User: The starting design is a 73-residue minibinder against a bacterial two-component system response regulator. How does it sit?

Target: MRILLIEDDMLIGDGIKTGLSKMGFSVDWFTQGRQGKEALYSAPYDAVILDLTLPGMDGRDILREWREKGQREPVLILTARDALEERVEGLRLGADDYLCKPFALIEVAARLEALIAPNQRPGQQRAAPR

Starting design: SRRERVIRRAIRYAEEYFEQRGISPDDPEAQEVFREMEEILRKSDDLGYGFFLAIDYAIEQYAKIRERRRRRR

Computed backbone of the complex, before any changes:
């Protein structure tokens, strides 16, 4: 599974990329929001991890642009603990799931798998013997 | 040092996680978890991955504490 990660924090980004790679994900990590935004237009990804707290750029604007331009990849938002209104705004912009910091890497992996699995049901499931 | 800053950040992360879920950072069981997180990070070669190993440990321990406390009825 190929994951686009947009996270400016070098510790968090390195940890997510390294940890998810050990779990079998392929992670393209961008520390700059503009470069990460453009990456979704240039390559196929199975899901996106998007940190809303990017320097000089609001991650919600990135998500809004993607949805307006027809990008439908599942998006998992990483955020600091926020007010209910901010979570609702993200869902209205087209986010598929939220995960508040702090979080476990196994939780990130599980949420990514859940977001991707519904879109690949026919070709993904190994047929059980009878 | 960079390692010390990462340790402090990881513990702060876990303190917030516990507090948001009803366990005071001053709780003796929480304090033991934070001490073990420090040990994990002092042994880590990769601090980014080590940071998440420490956080994963803390979250797992939180679940065990809550399960144990629920069983006391």
């Amino acid at each position: 599974m190929r994951i686009l990660l947009i996270e400016d924090d070098m510790l968090i980004g390195d940890g997510i990329k390294t940890g998810l790679s050990k779990m079998g994900f392929s992670v393209d990590w961008f520390t700059q929001g503009r470069q990460g935004k453009e990456a979704l237009y240039s390559a196929p990804y199975d899901a996106v991890i998007l940190d809303l707290t990017l320097p000089g750029m609001d991650g919600r604007d990135i998500l809004r642009e993607w949805r307006e331009k027809g990008q439908r990849e599942p998006v998992l938002i990483l955020t600091a603990r926020d007010a209910l209104e901010e979570r609702v705004e993200g869902l209205r912009l087209g986010a598929d799931d939220y995960l508040c910091k702090p979080f476990a890497l196994i939780e990130v992996a599980a949420r990514l798998e859940a977001l991707i699995a519904p879109n690949q049901r026919p070709g993904q499931q190994r047929a059980a013997p009878r | 040092s960079r390692r010390e800053r990462v340790i402090r950040r990881a513990i702060r992360y876990a303190e917030e996680y516990f507090e948001q879920r009803g366990i005071s950072p001053d709780d003796p069981e929480a304090q033991e978890v934070f001490r073990e997180m420090e040990e994990i990070l002092r042994k880590s070669d990769d601090l980014g991955y080590g940071f998440f190993l420490a956080i994963d440990y803390a979250i797992e321990q939180y679940a065990k504490i809550r399960e144990r406390r629920r069983r006391r009825r």

Expert: All structures and binding effects here are computed, not measured. From the binder's third helix, Phe52 nestles among target Ile12, Gly15, Ile16, Phe103 and Leu105, while Asp56 hydrogen-bonds to the target backbone at Leu105. From its first helix, Arg9 forms a salt bridge with target Asp9, and Tyr13 and Tyr17 rest on target Pro102.

User: What do the binder substitutions Y13D and F51Y do?

Expert: Tyr13 starts against target Pro102, and Phe51 against target Leu11 and Ile12. Predicted affinity rises sharply, making this the running best. Both new residues keep the same partners, so the contacts do not explain the gain, and neither substitution can be credited alone.

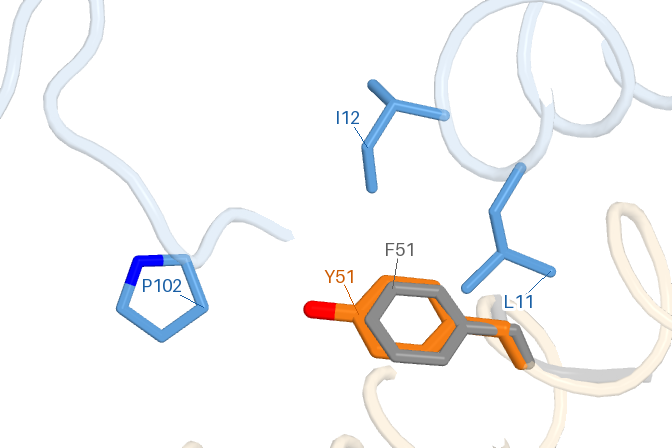
F51Y beside target Leu11, Ile12 and Pro102, with the old side chain gray, the new one orange and target residues blue. Throughout, dashed lines are the polar contacts of just the one model drawn; a bond that most other predictions lack is treated as absent in the text.

User: What about adding R2M and V6M?

Expert: In the first helix, Arg2 grazes target Leu11 and Val6 sits against it. The variant underperforms in silico and is dropped. Met6 still meets Leu11, while Met2 has no lasting contact. Flexible methionine may fit less well than compact valine, or the lost charge may matter.

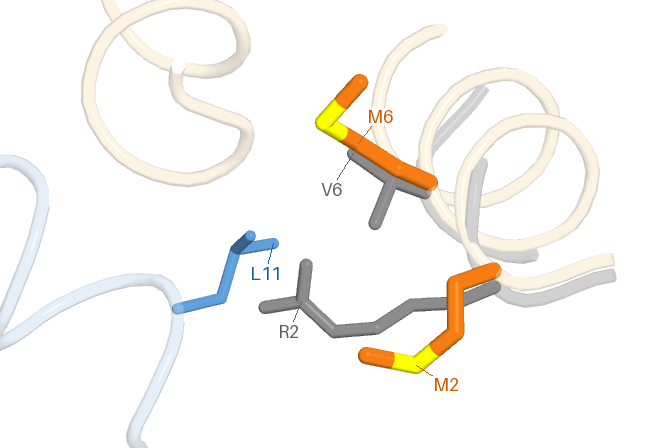
V6M and R2M with target Leu11.

User: And R66M with R72A?

Expert: Both arginines lie late in the third helix, without a steady target partner. Predicted affinity is essentially unchanged, and the running best stays. The replacements find no partner either, which probably explains the indifference.

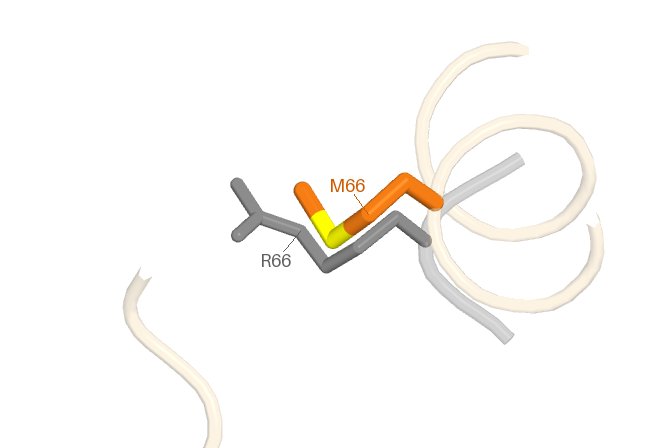
R66M, with no target residue near enough to draw.

User: How do D45E and G48A fare?

Expert: Loop residue Asp45 has no regular contact, and Gly48, in the third helix, skims target Leu11, Asp14 and Gly15. The pair ranks about level and is not kept. Glu45 remains unengaged, while the Ala48 methyl settles against target Leu11 and Asp14 without evident net benefit.

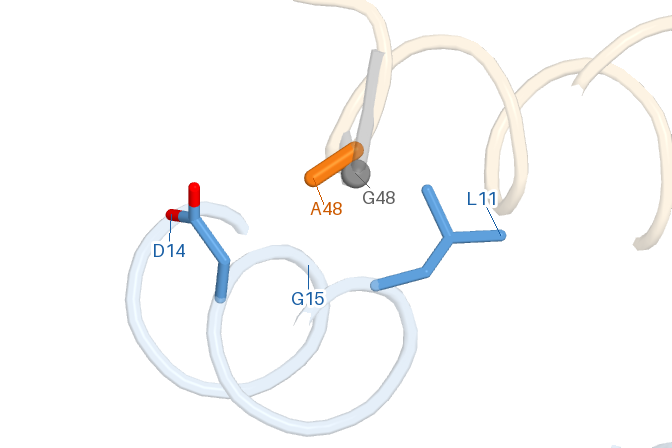
G48A near target Leu11, Asp14 and Gly15.

User: What happens with Q20E and G48L?

Expert: Gln20 leans on target Arg81, and Gly48 lies close to the target helix bearing Asp14. This pair is predicted to destabilize the complex severely and is discarded. No reliable pose emerges. Leucine may be too bulky for the gap, though Glu20 could contribute.

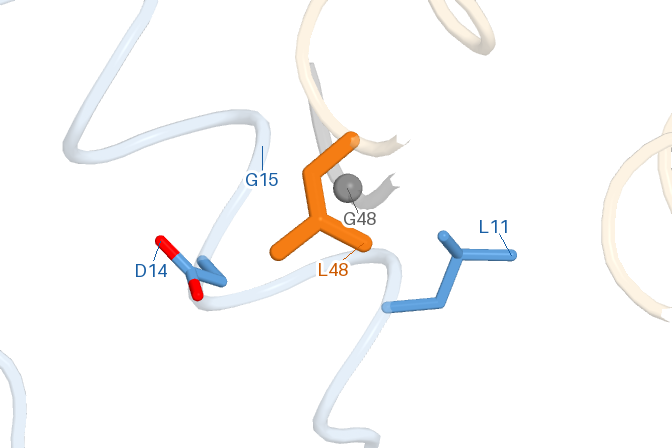
G48L near target Leu11, Asp14 and Gly15.

User: And G48A together with I59A?

Expert: Gly48 offers only its glancing contacts, while Ile59 presses on target Phe103 and Ala104. This variant outperforms the running best in silico and replaces it. Ala48 again meets target Leu11 and Asp14, and Ala59 just brushes Ala104. Elsewhere, binder Glu16 gains contact with target Pro102, while binder Tyr17 and Arg21 reach target Glu107 through a hydrogen bond and a salt bridge, respectively. Binder Asp56 stops resting on Ala104.

A smaller residue at 59 may let the first helix settle closer. The earlier neutral round containing G48A points toward I59A or the combination, but neither substitution appears alone.

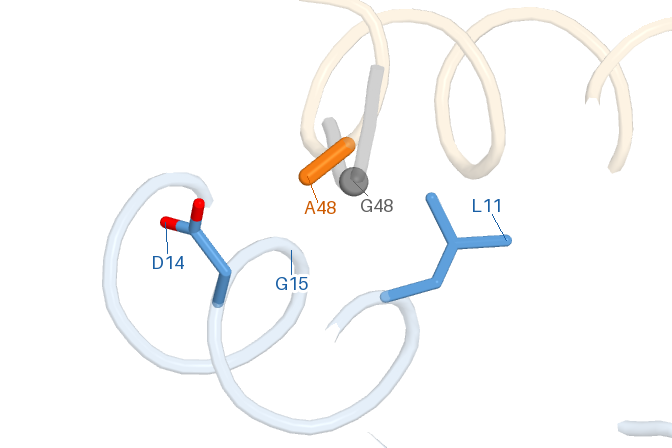
G48A with target Leu11, Asp14 and Gly15.

User: From there, what do R9S and D13L do?

Expert: Binder Arg9 pairs with target Asp9 and lies across target Leu11 and Ile12, while Asp13 touches target Pro102. Predicted affinity falls steeply, so neither is kept. The binder cannot be placed with confidence. Serine lacks arginine's charge and reach, a plausible cause, although leucine at 13 also removes a charge.

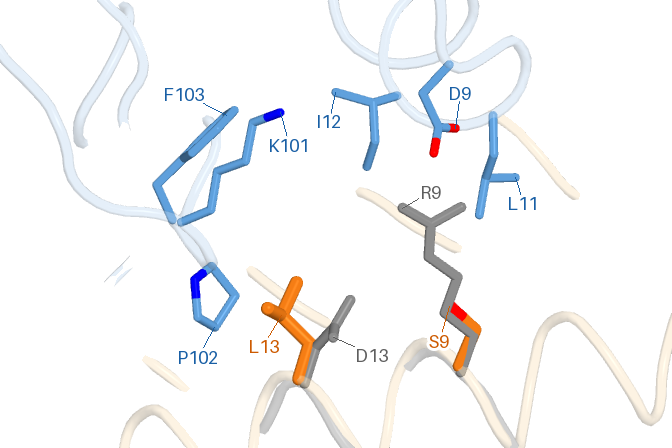
R9S and D13L overlaid on the earlier pose, near target Asp9, Leu11, Ile12 and Pro102.

User: What about Y49Q and F52V?

Expert: Tyr49 covers target Thr18, Gly19 and Lys22, and Phe52 fills the hydrophobic patch around target Ile16. The variant ranks far lower and is set aside. Its pose is uncertain, perhaps because valine cannot fill the ring's space, though the loss of Tyr49 is not separable here.

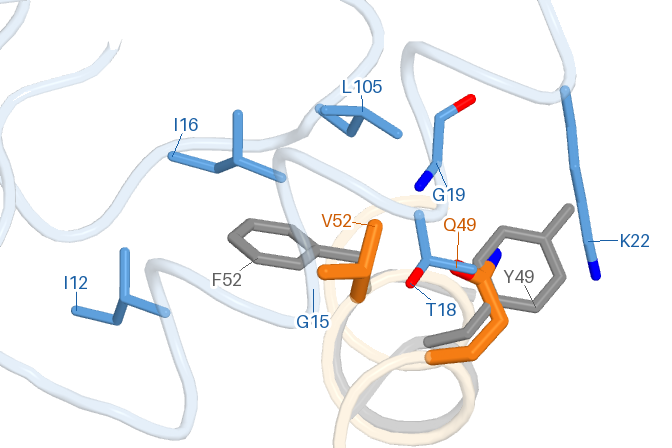
F52V and Y49Q among target Ile12, Ile16, Thr18, Lys22 and Leu105.

User: And Q20W with Y49D?

Expert: Gln20 contacts target Arg81, and Tyr49 spans target Thr18, Gly19 and Lys22. Predicted binding holds about steady, leaving the running best in place. Trp20 still meets Arg81, while Asp49 keeps Thr18 and forms a salt bridge with Lys22. That charge pairing may offset the lost aromatic packing.

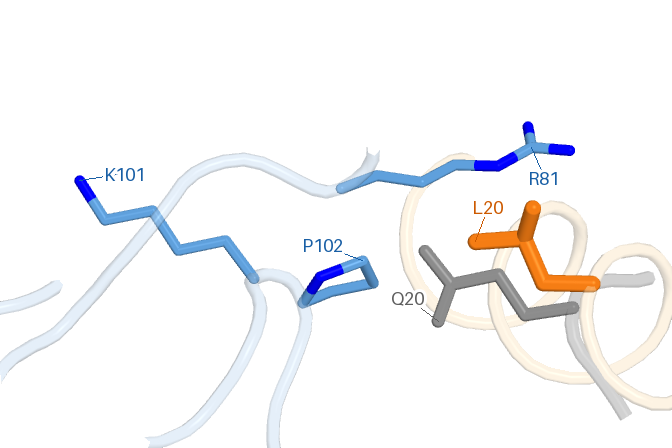
Q20L overlaid on the earlier pose, near target Arg81, Lys101 and Pro102.

User: That describes tryptophan at 20. What about the round just before it, Q20L with Y51V, on the same running best?

Expert: Gln20 rests on target Arg81, and Tyr51 on target Leu11 and Ile12. The pair is predicted to diminish binding greatly and is not carried forward. There is no dependable pose to inspect. Since position 20 can accept tryptophan, losing the ring at 51 seems the likelier cause.

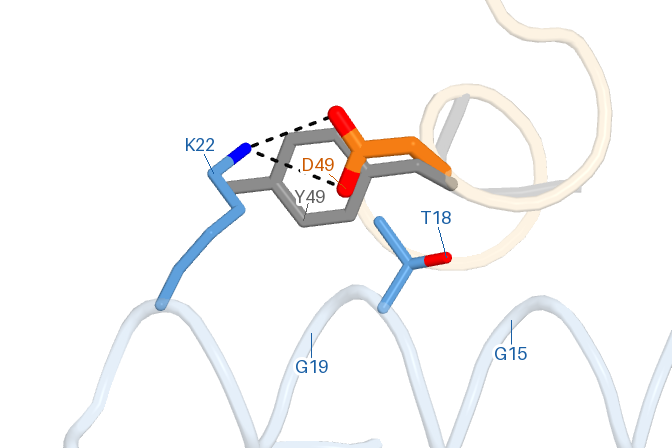
Y49D beside target Gly15, Thr18, Gly19 and Lys22.

User: How do V6I and F52G fare?

Expert: Val6 touches target Leu11, and Phe52 sits amid target Ile12, Ile16, Phe103 and Leu105. The variant underperforms badly in silico and is dropped. No trustworthy arrangement results. Glycine probably leaves the hydrophobic patch uncovered and weakens the helix, whereas V6I is chemically modest.

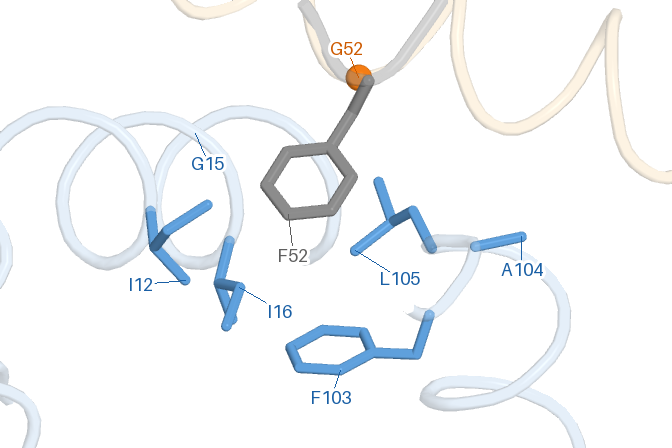
F52G overlaid on the earlier pose, among target Ile12, Ile16, Phe103 and Leu105.

User: What do E16T and K43G do?

Expert: Glu16 touches target Pro102, while Lys43, in the second helix, has no steady partner. The ranking hardly moves, and the running best stays. Thr16 still reaches Pro102 and Gly43 stays unengaged, suggesting that the contact at 16 needs no charge.

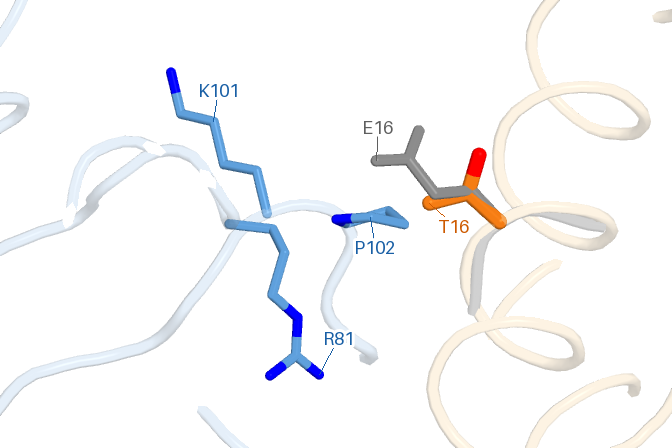
E16T near target Arg81, Lys101 and Pro102.

User: And F52K with A59Y?

Expert: Phe52 occupies the hydrophobic patch, and Ala59 only grazes target Ala104. Predicted affinity falls a long way, and both are discarded. The binder's placement is unresolved. Lysine would put a charge among nonpolar residues, and tyrosine may crowd position 59.

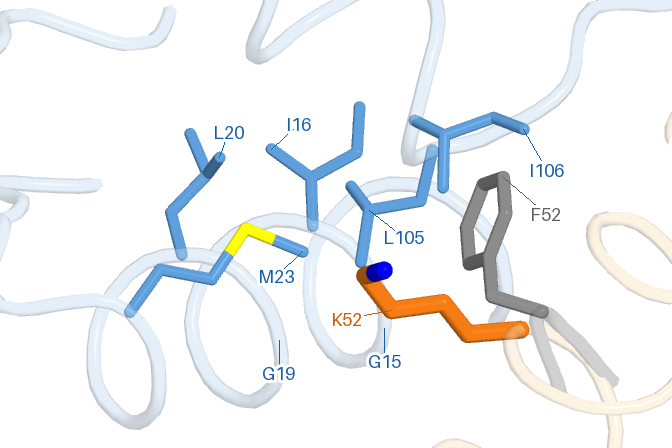
F52K overlaid on the earlier pose, near target Ile16, Leu20, Met23 and Leu105.

User: What about Y51V and A59M?

Expert: Tyr51 covers target Leu11 and Ile12, with Ala59 at the edge of target Ala104. This variant ranks far lower and is not kept. It has no convincing pose. Lost ring packing at 51, added bulk at 59, or both could be responsible.

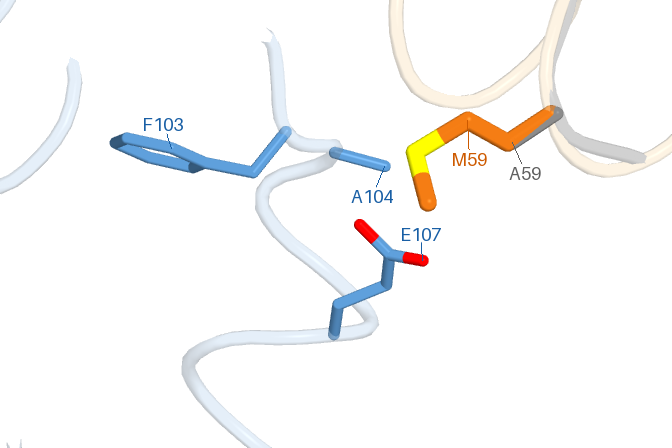
A59M overlaid on the earlier pose, near target Phe103, Ala104 and Glu107.

User: What happens with Y51F and D56L?

Expert: Tyr51 lies on target Leu11 and Ile12, while Asp56 touches target Leu105 and Ile106 and hydrogen-bonds to their backbone. The pair is predicted to destabilize the complex strongly, so the running best stands. No pose is well defined. Leucine's side chain cannot make those hydrogen bonds, a likely cost, but Y51F also undoes part of the first round.

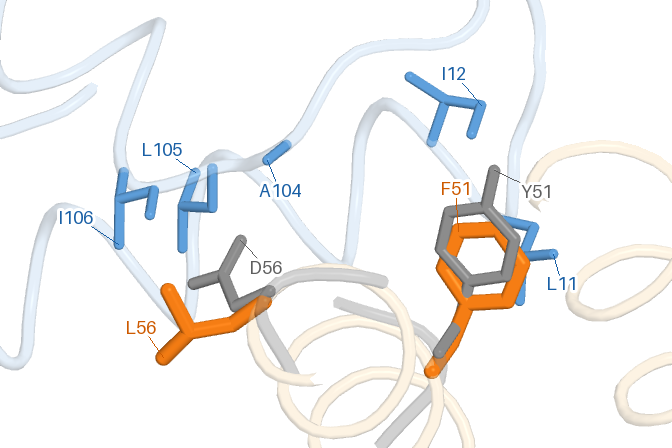
D56L and Y51F overlaid on the earlier pose, with target Leu11, Ile12, Leu105 and Ile106.

User: And E16L with I55K?

Expert: Glu16 rests on target Pro102, and Ile55 on target Ala104. The variant underperforms by a wide margin in silico and is dropped. Lys55 hydrogen-bonds to the backbone of target Phe103, but Leu16 disengages, binder Tyr17 loses its bond to target Glu107, and binder Tyr51 leaves target Ile12. Accommodating lysine may shift the interface, though E16L could share the blame.

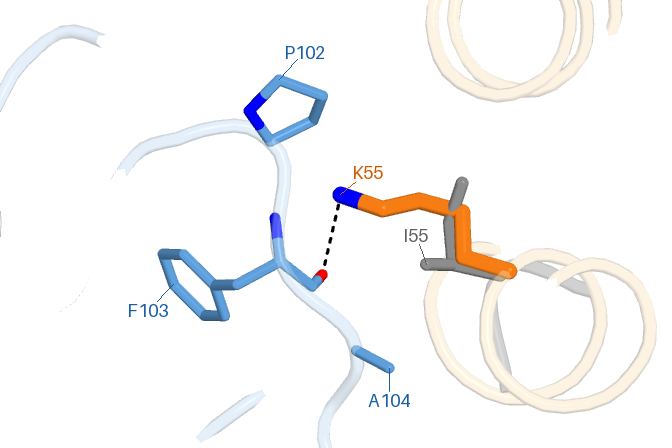
I55K beside target Pro102, Phe103 and Ala104.

User: Which design is best overall?

Expert: The one carrying Y13D, G48A, F51Y and I59A, which ranks far higher than the start and has a confidently predicted interface.

Final design: SRRERVIRRAIRDAEEYFEQRGISPDDPEAQEVFREMEEILRKSDDLAYGYFLAIDYAAEQYAKIRERRRRRR

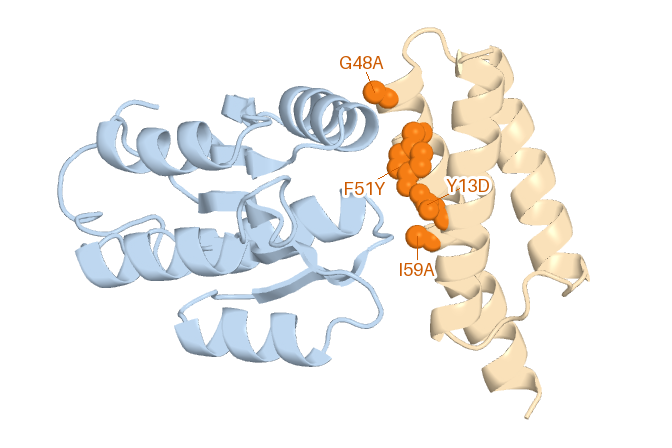
The final complex, with the target pale blue, the binder pale orange and side chains differing from the start as orange spheres.

User: What does this target want from a binder?

Expert: The predictions favor an aromatic center, with binder Phe52 in the patch around target Ile16 and Tyr51 over target Leu11 and Ile12. Around it they favor polar anchors: Arg9 to target Asp9, Asp56 to the backbone of target Leu105 and Ile106, and Tyr17 and Arg21 to target Glu107. They also favor small alanines at binder positions 48 and 59, nonpolar Val6 and Ile55, and Asp13 in combination with Tyr51. Positions 16, 20 and 49 tolerate some variation.

Because substitutions come in pairs, these assignments are inferences. The predictions argue against shrinking either central ring, placing lysine at 52 or 55, adding bulk at 48 or 59, and removing the polar groups at 9 and 56.